# Exploring swaps in a minibinder for a YbaB/EbfC family protein

The target is a YbaB/EbfC DNA-binding family protein from Pseudonocardiaceae.

Target sequence: MTEQPQWLADLQRRGEEMVRQSRQAQEELAELAETAASADRMVTVTVGANGALRQLTIDDRAMRRSGAELAATITQLAGRAQAAAARRAVRVVEPFAGEEGMEFLRSQLPPEDDEDGGAEQGSARGRDRRDDDDDPPQSFLRPAH

Starting binder, the first template: PDLFEAFRAFMRGDLEAFERGLTQMAENGDRPSYLLLRAMAYRYRRLLEEALAEEEEEEEEEQ

Here is the predicted structure of the unmutated complex.
């Protein structure tokens, strides 16, 4: 004897439909990739929806830069790609949240920064005064040896 | 648990399993899935609240 109320059965059916639709959203998020490239296109960074690095390419000609310059470029590109990926991810999730839920979801993501990608802010840890790269402090920027 | 298992746990009221799913996504750095799961739970809870409000109105009509 099944005494489940119809309204509960309808609610559960709606929940299972949400699961079905979310499979598509999760697949879109899993395949989401954003690429940022340097102005000379010698360096590219590709990240996924969660911001994880998926690909980094460095043209041999870019290896003539100092390690500090190359690291700064990669960090800036990663920030730009990550911000773009986060914005696309929000659009994938939007159908499930509605307009009110979108305000909540945006409060959970990095702010939408423009070109500079300051979303990661790591690139500017007190470097706002570094227009002064006359002296490359190699020992500071190359600890990985 | 994966996103689907965590949401089904939420639908049946197993909040411990739901929270474990959210925590696992956060620990794995899977923030997009974390946000998706939270959005789904939020919407389902509103559907539940609407259904319960309708049920209360039907019970009052017997008066």
């Amino acid at each position: 004897m099944t005494e489940q109320p119809q309204w509960l059965a309808d609610l559960q059916r709606r929940g299972e439909e949400m699961v079905r639709q979310s499979r598509q959203a999760q697949e879109e998020l899993a395949e989401l990739a954003e690429t940022a490239a340097s102005a000379d296109r010698m360096v590219t960074v590709t990240v996924g929806a969660n911001g994880a690095l998926r690909q980094l390419t460095i043209d041999d000609r870019a290896m003539r830069r100092s390690g500090a310059e190359l690291a700064a470029t990669i960090t800036q590109l990663a920030g730009r790609a990550q911000a773009a990926a986060a914005r696309r991810a929000v659009r994938v999730v939007e159908p499930f949240a509605g307009e009110e839920g979108m305000e909540f979801l945006r409060s959970q993501l990095p702010p939408e920064d423009d070109e500079d990608g300051g979303a990661e802010q790591g690139s500017a840890r007190g470097r706002d005064r570094r227009d002064d790269d006359d002296d490359p402090p190699q020992s500071f920027l190359r600890p990985a040896h | 648990p994966d996103l689907f298992e965590a949401f089904r746990a939420f639908m049946r009221g197993d909040l411990e399993a739901f929270e474990r799913g959210l925590t696992q996504m956060a620990e794995n750095g899977d923030r997009p899935s974390y946000l998706l799961l939270r959005a789904m739970a939020y919407r389902y809870r509103r559907l539940l609240e609407e259904a319960l409000a309708e049920e209360e109105e039907e019970e009052e009509e017997e008066q």

All structures and binding effects here are computed rather than measured, and may be mistaken.

## 1. M40W and L48I

In the binder's third helix, M40 rests against target M18, S22 and F96, and L48 against target W7 and L11. What do M40W and L48I do?

The calculation strongly disfavors them, so the template stays. No reliable pose emerges. Tryptophan may be too bulky for the methionine's space, though either swap could be responsible.

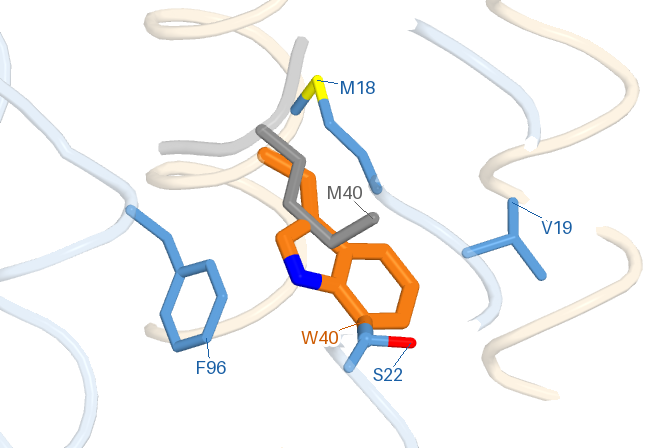
M40W near target M18, S22 and F96, with the old side chain gray, the new one orange and target residues blue. Dashes in these pictures mark polar contacts in a single prediction; the discussion ignores those that don't recur across predictions.

## 2. L36I and L52D

On that helix, L36 touches target V93 and F96, while L52 meets target W7. How do L36I and L52D fare?

This variant is predicted to bind far more weakly and is dropped. Its placement is uncertain. Isoleucine's branching near the backbone may fit poorly, or aspartate may spoil a nonpolar contact.

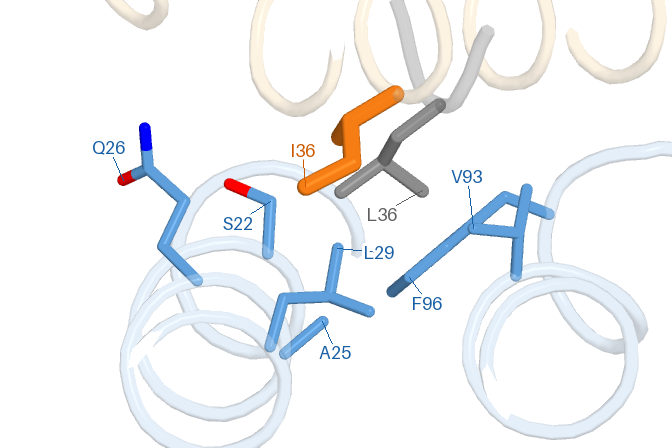
L36I among target A25, L29, V93 and F96.

## 3. R31Q and L36F

Early in the binder's third helix, R31 lies against target Q108. What if R31Q accompanies L36F, which enlarges the residue facing target V93 and F96?

The predicted effect is strongly negative, and the template stands. There is no dependable pose to inspect, but a second setback involving L36 suggests that leucine's shape matters.

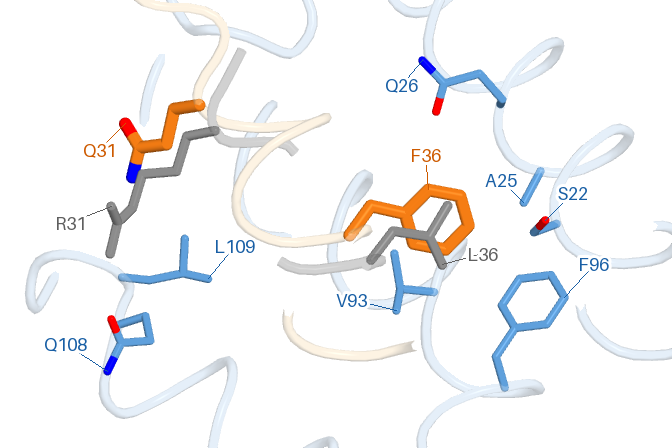
L36F and R31Q with target V93, F96 and Q108.

## 4. R46K and L48K

Binder R46 forms a salt bridge with target E100, and binder L48 touches target W7 and L11. What follows from R46K and L48K?

Predicted binding hardly changes, and neither swap is kept. K46 only grazes E100, while K48 retains L11 but loses W7. New contacts elsewhere, including binder L35 with target F104, may compensate.

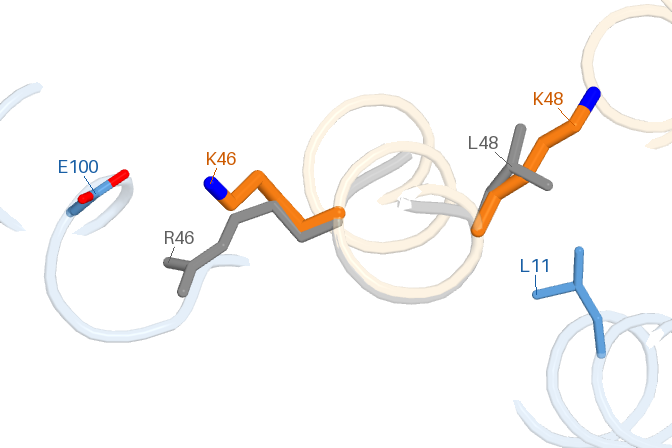
L48K and R46K by target L11 and E100, with the old binder overlaid on the new pose.

## 5. R43E and E59A

Binder R43 touches target M18 and hydrogen-bonds to the backbone of target P95. Binder E59, farther along the third helix, has no steady partner. What happens with R43E and E59A?

The variant is favored by the calculation and becomes the template. E43 keeps M18 and bonds instead to the backbone of target G98, plausibly because a carboxylate suits a loop's exposed NH. Binder L3 and L35 gain target Q26 and F104, respectively. Neither swap's contribution is isolated.

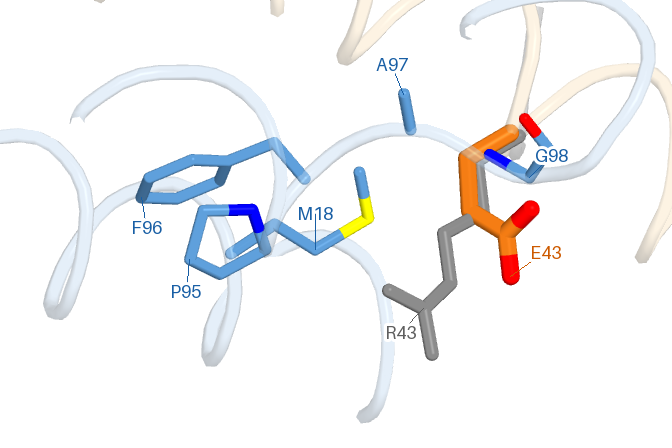
R43E beside target M18, P95 and G98.

## 6. S33H and L36V

Binder S33 hydrogen-bonds to target Q26, one helical turn from where L36 meets target V93 and F96. How does the interface respond to S33H and L36V?

Much weaker binding is predicted, so both are discarded. H33 touches Q26 without the hydrogen bond. V36 keeps its partners, but binder A39 trades target F96 and A97 for L105, and binder Y42 loses target E100. Either swap may shift how the helix sits.

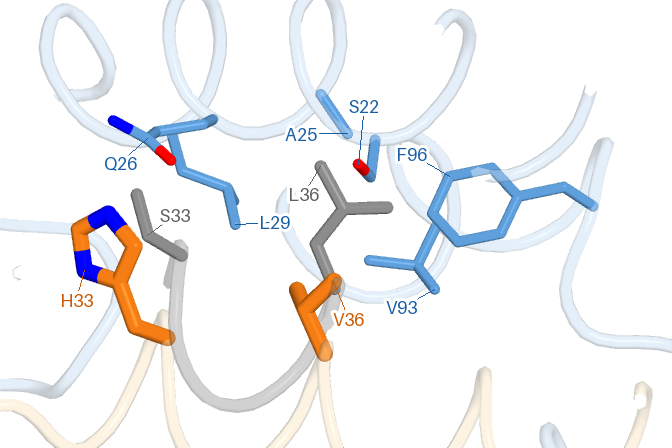
L36V and S33H with target Q26, V93 and F96.

## 7. M11E and P32W

M11, in the binder's first helix, covers target G15. Binder P32 nestles against target L29, A49 and N50. What comes of M11E and P32W?

The pair is heavily disfavored by the calculation and set aside. With no trustworthy pose, the cause is conjecture: glutamate may bury a charge against the target helix, or tryptophan may crowd the target loop.

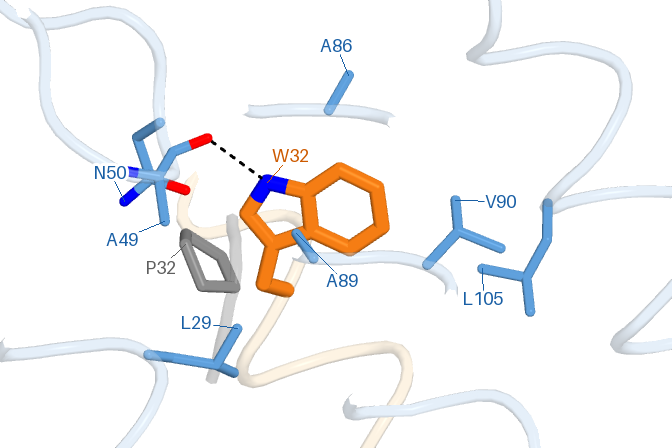
P32W near target L29, A49 and N50.

## 8. F4V and Y42M

Binder F4, in the first helix, touches target V19, S22 and R23. Binder Y42, in the third, touches target E100, G101 and F104. What does removing both rings through F4V and Y42M do?

The predicted effect is positive, making this the template. V4 retains only V19, while M42 keeps the tyrosine's partners. Binder S33 loses its bond to target Q26, and binder A39 loosens from target F96 and A97. These losses do not explain the gain, which could come from either swap.

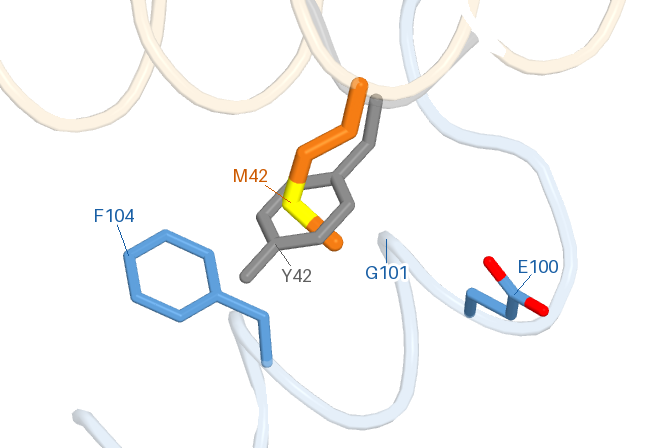
Y42M against target E100, G101 and F104.

## 9. Y44W and E55H

Binder Y44 lies over target L11 and G15, and binder E55 beside target W7. Do Y44W and E55H make a difference?

The calculation sees little, and the template stays. Both new residues keep the same partners, although binder L48 loses W7. Either ring at 44 can probably lie flat over G15, which has no side chain in the way.

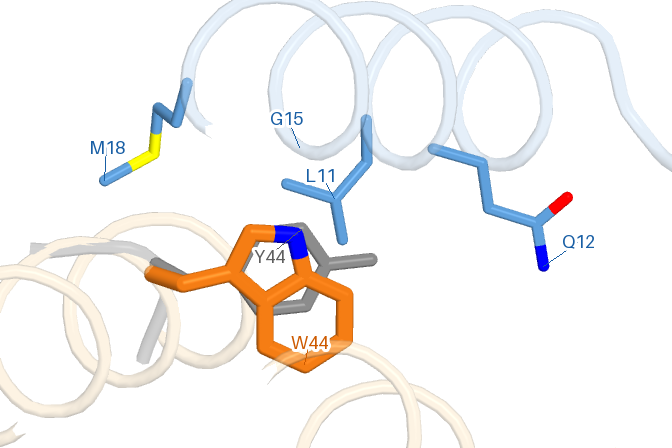
Y44W with target L11, G15 and M18.

## 10. L35M and M42F

Binder L35 contacts target F104, L105 and Q108, while binder M42 contacts target E100, G101 and F104. Where do L35M and M42F lead?

The predicted effect is neutral, and neither is adopted. M35 exchanges F104 for target A89 and V90, and F42 keeps the methionine's partners. Both sites seem to accept more than one nonpolar shape.

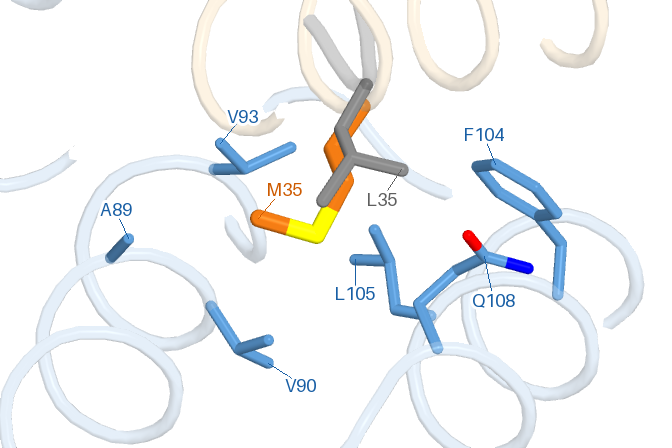
L35M among target A89, V90, F104 and L105.

## 11. F7S and E43A

From the binder's first helix, F7 covers target G15, M18 and V19. Binder E43 touches M18 and bonds to the backbone of target G98. What is the effect of F7S and E43A?

Binding is predicted to be far weaker, so the template holds. S7 merely brushes V19, and A43 scarcely reaches target M18 and F96, with the hydrogen bond gone. Shortening both side chains probably leaves M18 poorly covered.

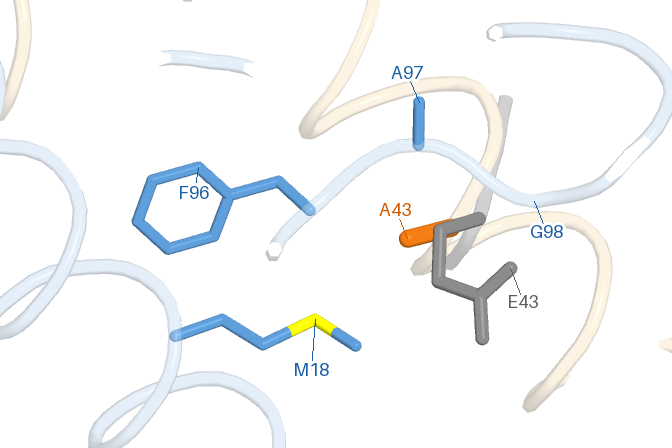
E43A near target M18, F96 and G98.

## 12. A39V and L47M

Binder A39 only skims target V93, F96 and A97, while binder L47 leans on target R14. How do A39V and L47M compare with the template?

They come out about level in the calculation and are not retained. V39 fits against target F96, A97, G101, F104 and L105, and M47 adds target L11. However, binder E43 loses its hydrogen bond and binder R46 approaches the similarly charged R14, perhaps cancelling the extra packing.

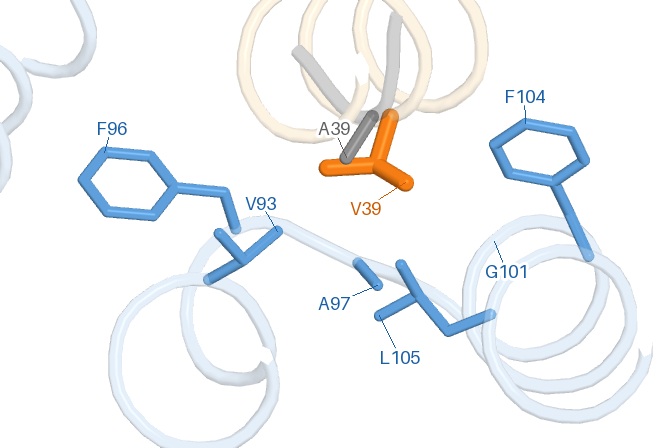
A39V amid target F96, A97, G101, F104 and L105.

## 13. P32A and L35M

Binder P32 meets target L29, A49 and N50, and binder L35 meets target F104, L105 and Q108. What if P32A joins L35M?

Predicted binding is much the same, leaving the template in place. A32 keeps L29, binder residues 30 to 32 hydrogen-bond to N50, and M35 adds target V90. The new bonds may make up for lost proline packing.

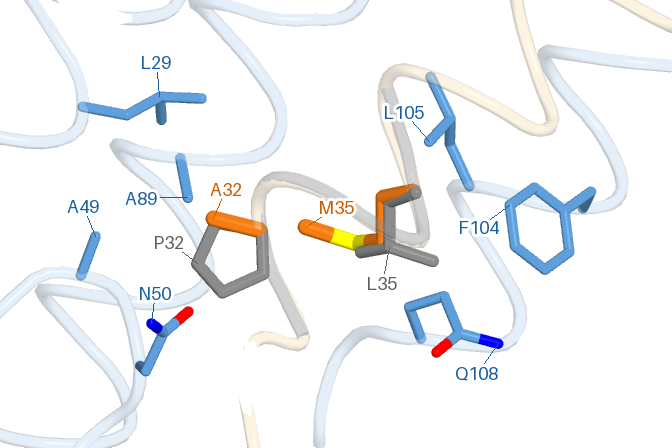
L35M and P32A with target L29, N50, F104 and L105.

## 14. R38Y and Y44D

Binder R38 runs alongside target F104, and binder Y44 covers target L11 and G15. What results from R38Y and Y44D?

A large negative effect is predicted, and the variant is discarded. It has no well-defined pose. Since tryptophan is tolerated at 44, replacing the ring with a small charged group is a plausible cause, though R38Y may contribute.

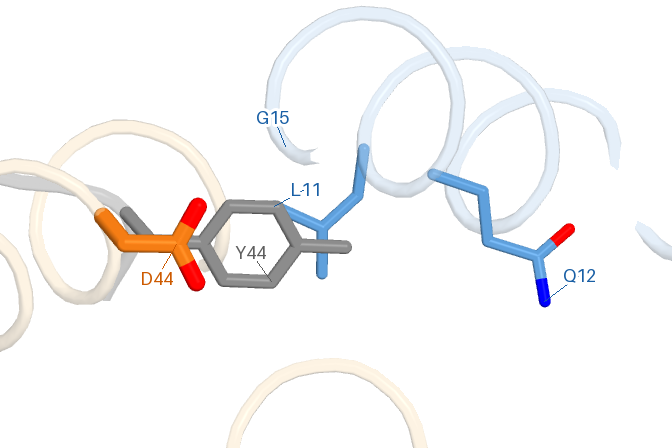
Y44D beside target L11, Q12 and G15.

## 15. L35M and A39V

Binder L35 touches target F104, L105 and Q108, and binder A39 lightly meets target V93, F96 and A97. What do L35M and A39V do together?

The calculation has no clear preference, so the template remains. M35 adds target V90, and V39 again settles between target F96 and L105. Binder E43 loses its hydrogen bond as in variant 12, suggesting a trade-off tied to valine.

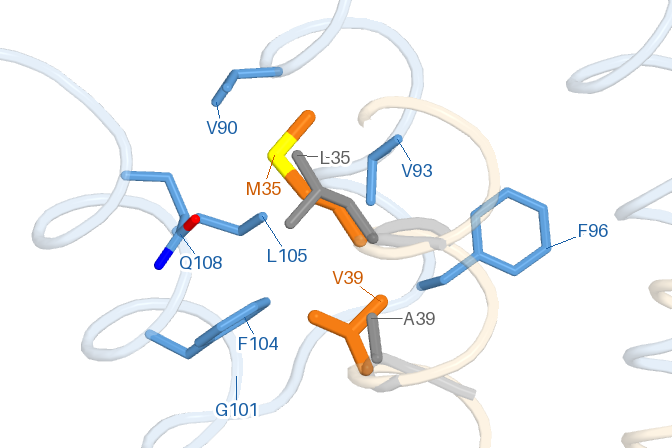
L35M and A39V with target V90, F96, F104 and L105.

## 16. N28R and E62L

Neither N28, in the binder's second helix, nor E62, near its end, steadily touches the target. Do N28R and E62L matter?

Predicted binding is essentially unchanged, and they are left out. Neither new side chain finds a lasting partner, which likely explains the indifference.

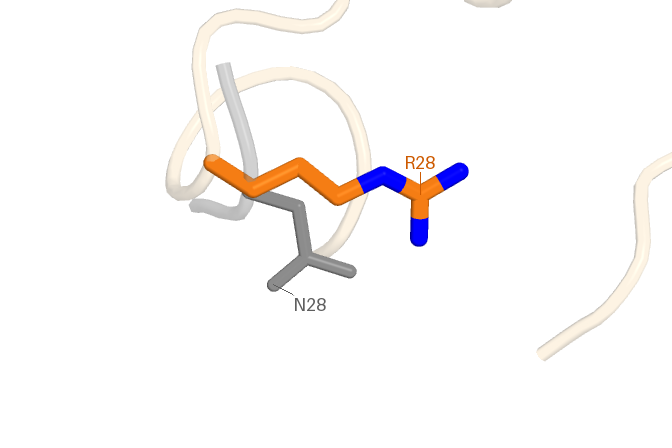
N28R, with no target residue near enough to draw.

## What the target wants from a binder

The best design by prediction is variant 8, carrying F4V, Y42M, R43E and E59A: PDLVEAFRAFMRGDLEAFERGLTQMAENGDRPSYLLLRAMAMEYRRLLEEALAEEEEEAEEEQ

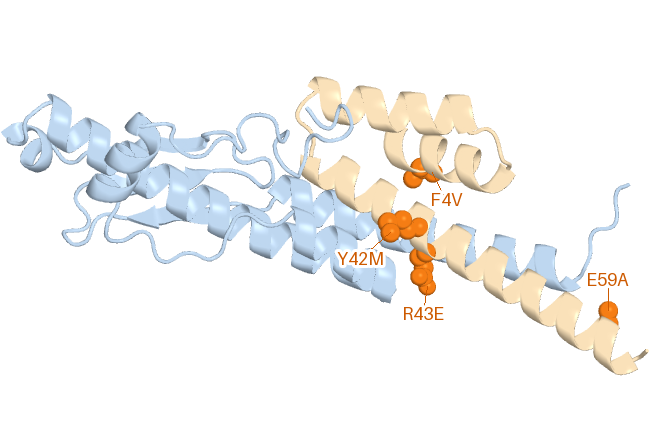
The final complex, with the target pale blue, the binder pale orange and the swapped side chains as orange spheres.

The predictions favor a largely nonpolar binder face: F7 and M40 around target M18, L36 against target V93 and F96, and an aromatic ring at 44 over target L11 and G15. They also favor glutamate at 43, bonded to the backbone of target G98, together with A59, and valine at 4 together with M42. All swaps come in pairs, so individual roles are inferred.

Binder position 35 accepts leucine or methionine, 42 methionine or phenylalanine, 32 proline or alanine, and 39 alanine or valine. Added contacts alone do not ensure tighter predicted binding.

The predictions argue against reshaping binder L36, placing tryptophan at 32 or 40, shrinking 7 and 43 together, or introducing acidic residues at 11, 44 or 52.